# Substitutions in a minibinder against a Nonomuraea DivIVA domain-containing protein

The target was a DivIVA domain-containing protein from Nonomuraea.

Target sequence: MNRFPRVMGMRSGYDPAEVDALIGRIESTLGRGARDVDPVTADDVRRATFRPKRGGYHETAVDFALEAFVVALETQARSPIRLAMTEPTGEMLREEWFEAQAARVERVAFRPGRMGTGYNEDEVDAFLDRIVATLRGTTEYAVTAKEVREARFSTVLLRSGYLISDVDAFLAGISDVLEQRVTSP

Starting binder: DFFDDLDAFDGADAAQVADYLLDFFDPSFLRRFVRRLRRRGVGFFGRPPGDEDYYFADLVLDALAEKLANQ

Predicted complex (target, then binder):
Amino acid sequence: MNRFPRVMGMRSGYDPAEVDALIGRIESTLGRGARDVDPVTADDVRRATFRPKRGGYHETAVDFALEAFVVALETQARSPIRLAMTEPTGEMLREEWFEAQAARVERVAFRPGRMGTGYNEDEVDAFLDRIVATLRGTTEYAVTAKEVREARFSTVLLRSGYLISDVDAFLAGISDVLEQRVTSP
Amino acid sequence: DFFDDLDAFDGADAAQVADYLLDFFDPSFLRRFVRRLRRRGVGFFGRPPGDEDYYFADLVLDALAEKLANQ
Repeated sequence: MNRFPRVMGMRSGYDPAEVDALIGRIESTLGRGARDVDPVTADDVRRATFRPKRGGYHETAVDFALEAFVVALETQARSPIRLAMTEPTGEMLREEWFEAQAARVERVAFRPGRMGTGYNEDEVDAFLDRIVATLRGTTEYAVTAKEVREARFSTVLLRSGYLISDVDAFLAGISDVLEQRVTSP
Repeated sequence: DFFDDLDAFDGADAAQVADYLLDFFDPSFLRRFVRRLRRRGVGFFGRPPGDEDYYFADLVLDALAEKLANQ
């Protein structure tokens, strides 16, 4: 069966053989495929190109899935994020370390709230996006460590929310990261 | 008609992509992914997005959100 919808008629899409080969490598790298396949990085996926082929895979369908795989590959390439790398390590440049923290925030996943109770996902996600922009220096409205410690989110009932303890633990670690942005090496 | 040109996407195509992603990824990952893409927009590696790309991406996001809400 095809992994993705095919374009119809005389239109060109991505060569299915080339897409399937890359996806197979991604699935293997993420632990859901054949063993002993060459591993792939998120950057490999970003740089991938596919030959056009009549009746090939829908380009947007493939690109949508590759976006999800890039996020997943970046998450796997780094340790579980909860409290990892709360301090700069070794010879790492300060700028590289803050970019690594931004990537951690961008990729974090939280468990669902218990008994249908959890933090409003939209509010948490919006706040995490502000933190990412702050760590990358791409915003004029930077988030401070104090704002992170004092963050409040509405709770939801009977629908999907983020597990409160997961969010709180993660933000406590990010507060420490933001403190280090202010402190000179 | 844009959709009569046989290059149009439909709900079944979007559902196929959504089902593949739901089979592969944990629901919590997909919920976060869907919400991030709705705020930031969809990336289209190697090419600028056209109107059809945004339309199809919205269909997939809607399919994922609907399926995740029913879990």

All structures and binding changes described here were computed, not measured.

## V17H, L21V and R35L

The first candidate combined V17H, L21V and R35L, and its predicted effect was strongly negative. Binder Val17 had rested against target Pro5 and Ala61, binder Leu21 against target Phe64 and Ala65, and binder Arg35 had formed salt bridges with target Glu121 and Asp122. The candidate could not be placed reliably, leaving the cause unresolved.

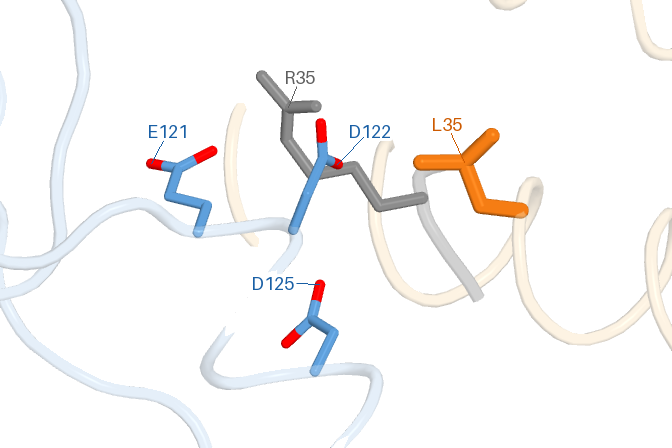
R35L, with the variant overlaid on the earlier pose, showing the old side chain in gray, the new in orange and target Glu121, Asp122 and Asp125 in blue. These views use one predicted model apiece and draw its polar contacts as dashes; the text counts only contacts that most of the models share.

## F25Y and R39A

With F25Y and R39A, the modelled interface deteriorated. In the loop after the binder's first helix, Tyr25 hydrogen-bonded to the backbone of target Ala68 and Ala72 but gave up phenylalanine's contact with target Phe69. Binder Ala39 could not replace arginine's salt bridge to target Asp129. Either loss may have mattered.

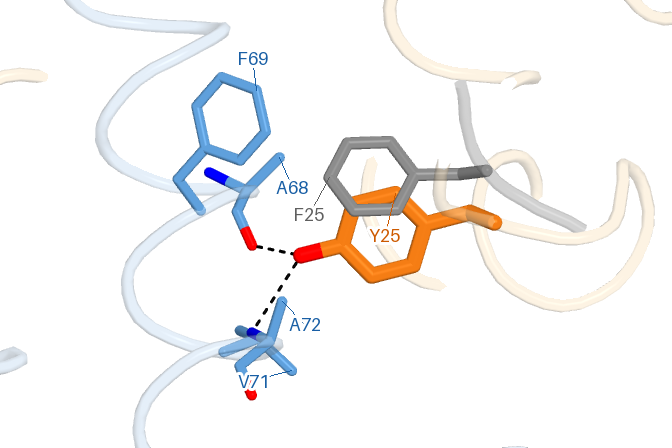
F25Y beside target Ala68, Phe69, Val71 and Ala72.

## D7N and R35N

D7N with R35N was expected to leave affinity essentially unchanged. Binder Asp7 had only grazed target Arg11. In the binder's second helix, Asn35 lacked the salt bridges to target Glu121 and Asp122, suggesting that these were dispensable, as exposed ion pairs often are.

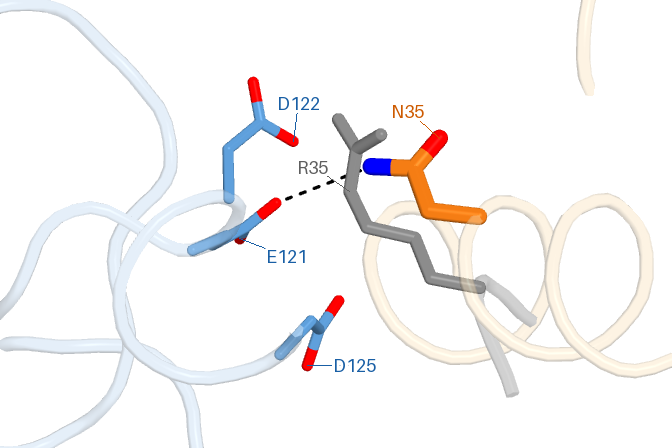
R35N near target Glu121, Asp122 and Asp125.

## F25M and D53K

The predicted effect of F25M and D53K was negative. Binder Met25 retained target Ala68 and Phe69 but lost Ala72, while neighbouring binder Phe24 lost its backbone hydrogen bond to target Arg32. In the third helix, binder Lys53 traded a hydrogen bond with target Thr60 for a salt bridge with Asp63, apparently insufficient compensation.

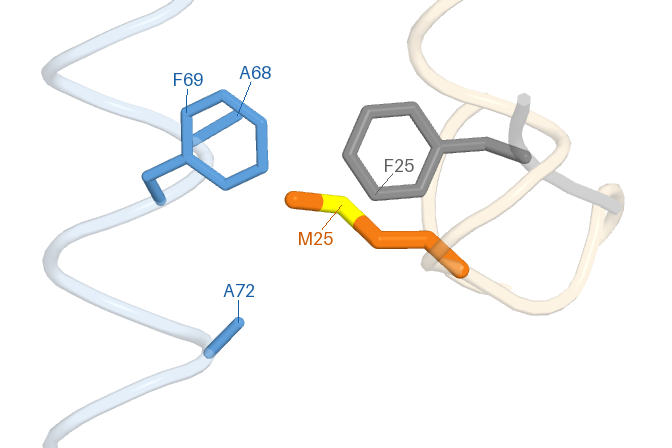
F25M beside target Ala68, Phe69 and Ala72.

## Y20W and V42L

Y20W and V42L were expected to reduce affinity sharply. Binder Trp20 touched more of the target, adding Arg3, Ile23 and Ala65, but lost tyrosine's hydrogen bond to Glu27. Binder Gln16 and Val17 also lost contacts, so the bulky indole may have unseated the first helix. Binder position 42 remained disengaged.

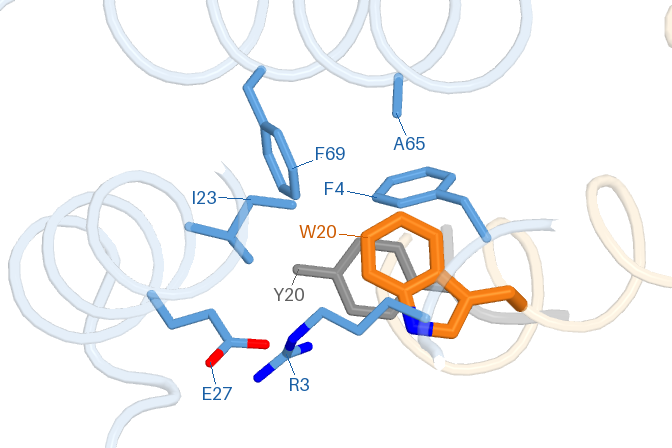
Y20W among target Arg3, Phe4, Ile23, Glu27, Ala65 and Phe69.

## F29A and R35L

The modelled interface was about as good with F29A and R35L as without them. Binder Ala29 relinquished target Val71 and binder Leu35 formed no salt bridges, while binder Val17 and Val34 gained contact with target Phe64. This tolerance suggested that V17H or L21V had caused the first candidate's decline.

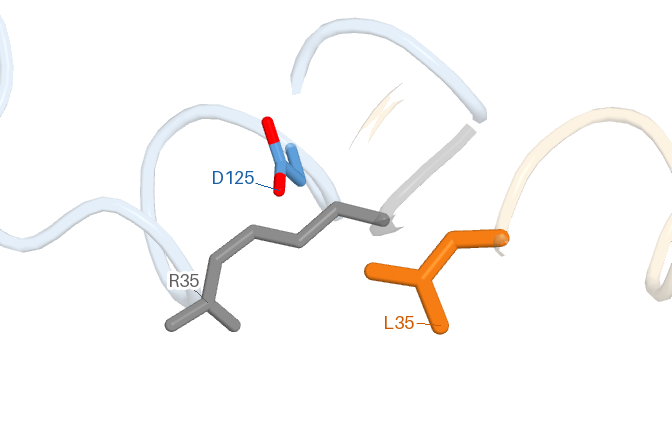
R35L near target Asp125, with the old binder overlaid on the new pose.

## F25T and R35Y

F25T and R35Y had a strongly negative predicted effect. Small, polar Thr25 only brushed target Arg32 and Phe69, binder Tyr35 scarcely reached target Arg149, and the binder shifted. Since position 35 had tolerated other residues, losing the phenyl ring at 25 was the likelier cause.

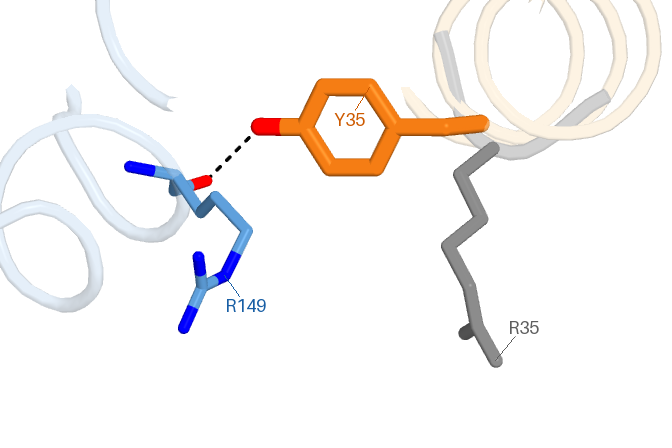
R35Y near target Arg149, with the old binder overlaid on the new pose.

## L21K and F29P

Affinity was expected to fall steeply with L21K and F29P, and no dependable binding arrangement emerged. Lysine introduced a charge where binder Leu21 had met nonpolar target Phe64 and Ala65, while proline could have distorted the binder's second helix.

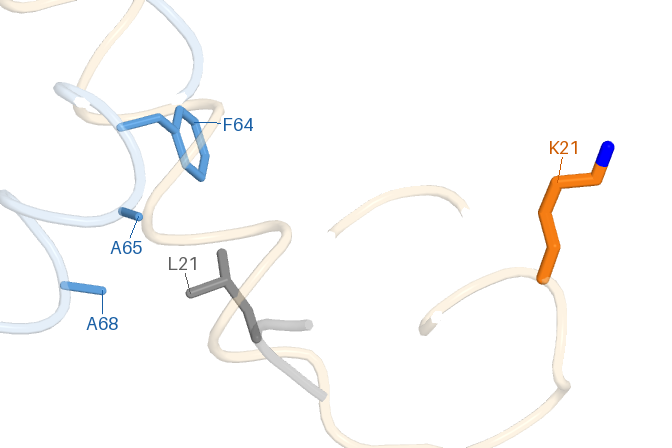
L21K beside target Phe64, Ala65 and Ala68, with the variant overlaid on the earlier pose.

## V42F and F45L

With V42F and F45L, the modelled interface improved, and this candidate replaced the starting design as the current lead. In the binder loop between the second and third helices, Phe42 reached target Asp63, Phe64 and Glu67, where valine had made no lasting contact. Binder Leu45 kept only target Leu66 from phenylalanine's broader footprint. The new ring near Phe64 plausibly outweighed that loss.

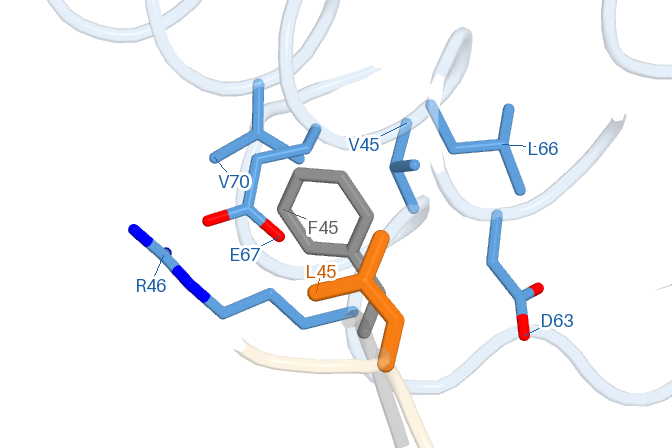
F45L among target Val45, Arg46, Asp63, Leu66, Glu67 and Val70.

## D13Q, D58N and V60I

D13Q, D58N and V60I were together expected to enhance affinity, and all were carried forward. Binder Gln13 stayed against target Pro5 and added a hydrogen bond to the backbone of target Arg6, perhaps through its longer reach. Binder Ile60 offered target Phe64 a larger hydrophobic side chain, while binder position 58 remained out of contact. Their contributions were not separated.

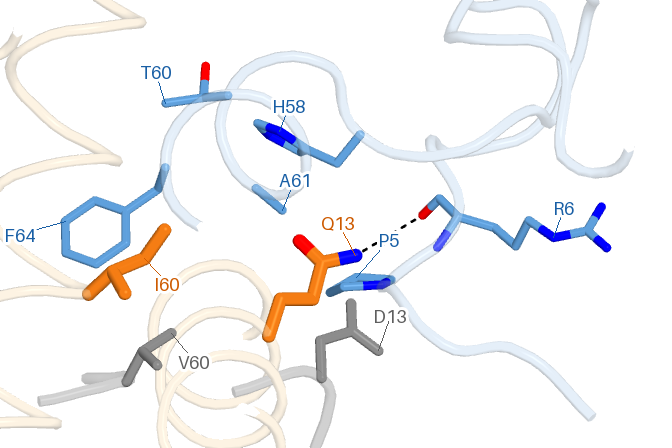
D13Q and V60I with target Pro5, Arg6, His58, Thr60, Ala61 and Phe64.

## R32L, L37F and L45K

Against the current lead, R32L, L37F and L45K had a negative predicted effect. Each made new contacts: binder Leu32 with target Arg107, Phe37 with target Glu67, and Lys45 with target Asp63 and the Ala48 backbone. However, Lys45 left target Leu66, the binder moved, and its Arg47 lost bonds to target Tyr14 and Glu59, which may have cost more.

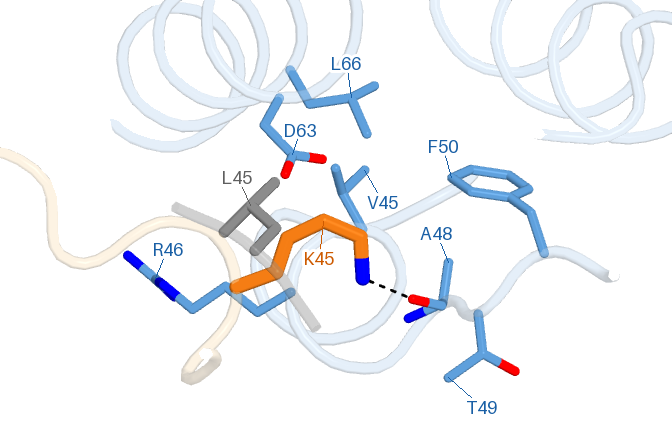
L45K among target Val45, Arg46, Ala48, Thr49, Phe50, Asp63 and Leu66, with the old binder overlaid on the new pose.

## F25I, R35L and E52K

The modelled interface deteriorated with F25I, R35L and E52K. Binder Ile25 retained target Ala68, Phe69 and Ala72, binder Leu35 moved from target Asp125 to Glu121, and binder Lys52 lost a marginal contact with target Arg11. These local changes explained little, although binder Gln13 also lost its hydrogen bond and Phe29 parted from target Val71.

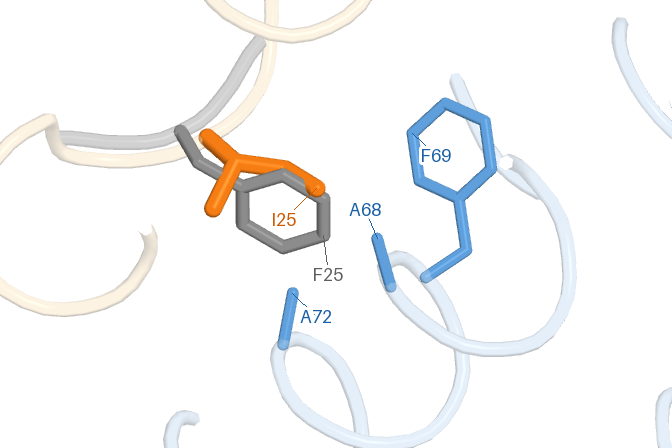
F25I beside target Ala68, Phe69 and Ala72, with the old binder overlaid on the new pose.

## Q13D, Y20R and G43R

The predicted effect of Q13D, Y20R and G43R was roughly neutral. Binder Asp13 lost the bond to target Arg6, binder Arg20 abandoned target Phe4, Glu27 and Phe69, and binder Arg43 found no partner. In the shifted pose, binder Phe9 gained target Pro5 and His58, possibly compensating. Tyrosine at binder position 20 thus appeared replaceable.

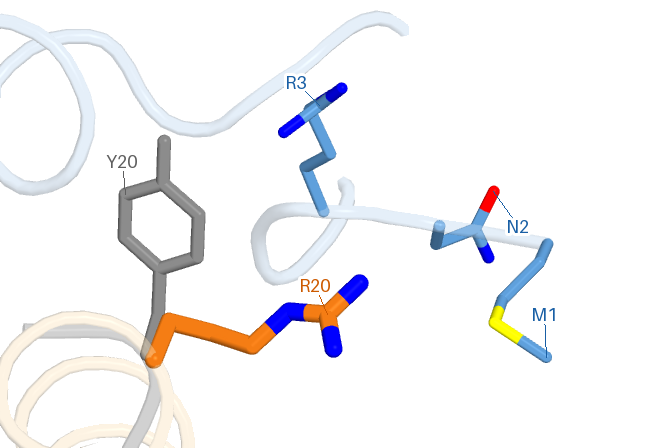
Y20R near target Met1, Asn2 and Arg3, with the old binder overlaid on the new pose.

## F33P and D53H

F33P and D53H were expected to reduce affinity greatly. Binder Phe33 had covered target Phe64, Glu67, Ala68 and Val71; proline merely skimmed Val71 and probably disturbed the second helix. Binder His53 touched target Thr60 without aspartate's hydrogen bond, and the binder changed position.

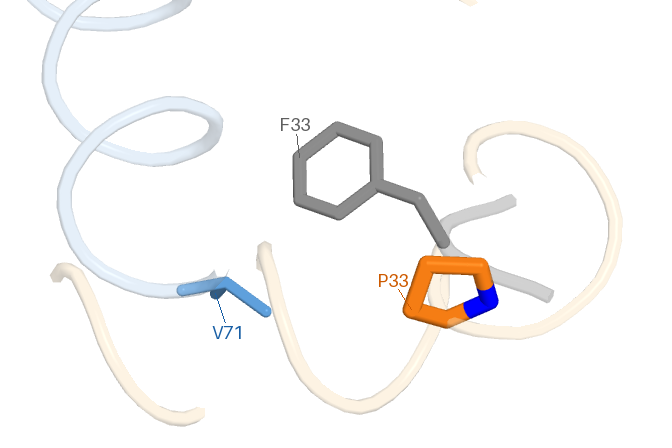
F33P near target Val71, with the old binder overlaid on the new pose.

## F29V and R47K

F29V with R47K made the modelled interface deteriorate. Binder Val29 largely withdrew from target Ala68, Val71 and Ala72. Binder Lys47 kept the salt bridge to target Glu59 but lost Tyr14 and Asp63, and the pose changed. Given the earlier tolerance of alanine at 29, losing arginine's branched hydrogen-bonding group was the more plausible cause.

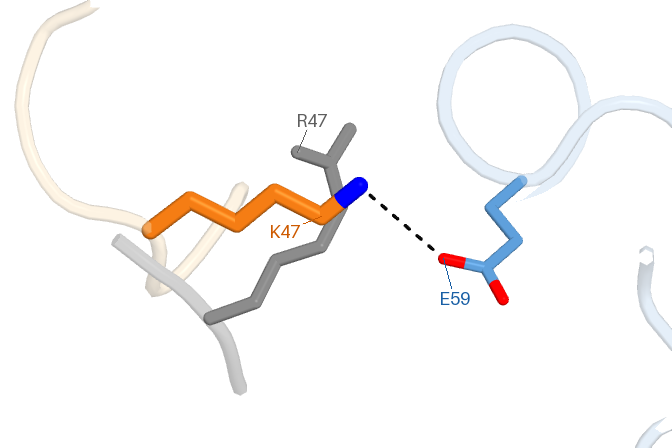
R47K near target Glu59, with the old binder overlaid on the new pose.

## L6R and G43S

L6R and G43S had a positive predicted effect, and the candidate became the current lead. Where glycine had hardly met target Glu67, binder Ser43 hydrogen-bonded to it through both side chain and backbone, joined by the backbone of binder Phe44. Binder Arg6 lay near the like-charged target Arg11, so anchoring of the loop seemed the better explanation.

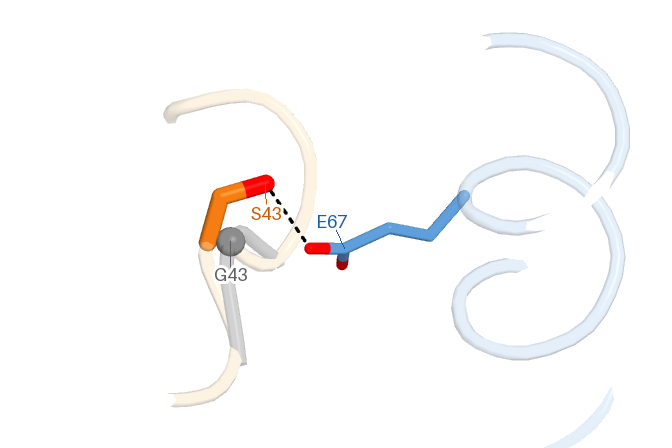
G43S beside target Glu67, with the old binder overlaid on the new pose.

## F9M and F42V

F9M and F42V were expected to reduce affinity and were not retained. Binder Met9 preserved the contact with target Met8, whereas binder Val42 no longer reached target Phe64. This supported an aromatic residue at 42, without isolating its contribution.

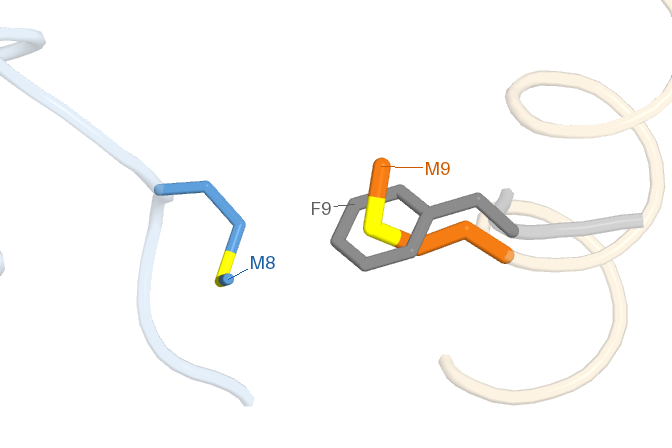
F9M beside target Met8.

## The final design and the target's preferences

The best design carried L6R, D13Q, V42F, G43S, F45L, D58N and V60I. Its interface was modelled with confidence, and its predicted binding was far better than that of the starting design.

Final binder: DFFDDRDAFDGAQAAQVADYLLDFFDPSFLRRFVRRLRRRGFSFLGRPPGDEDYYFANLILDALAEKLANQ

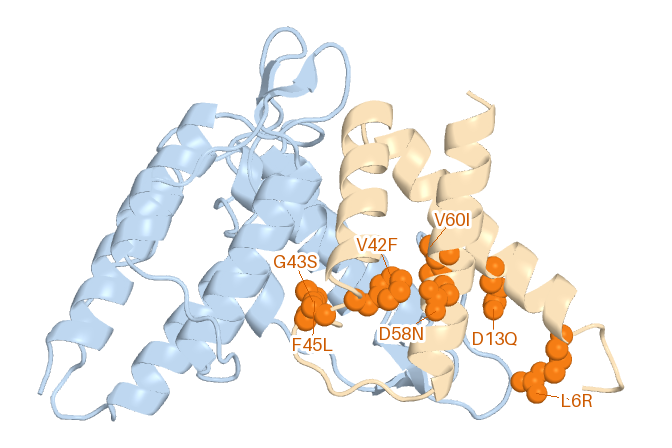
The final complex, with the target in pale blue, the binder in pale orange and side chains differing from the start as orange spheres.

The predictions favored hydrophobic coverage of the target helix bearing Phe64, Ala68 and Phe69. Binder Leu21, Phe33, Leu37, Phe42, Ile60 and Leu61 surrounded target Phe64, while binder Phe24 and Phe25 met target Phe69. Every candidate replacing Phe25 fared worse, although each carried other substitutions.

Around this core, the favored binder residues were polar: serine at 43 for target Glu67, arginine at 47 for target Tyr14 and Asp63, aspartate at 53 for target Thr60, and, less certainly, glutamine at 13 for the backbone of target Arg6. The salt bridges of binder Arg35 appeared optional.

With the caveat that substitutions were always tested in groups, the predictions argued against proline in the binder's second helix, a charged or smaller residue at 21, tryptophan at 20, and lysine at 45, 47 or 53.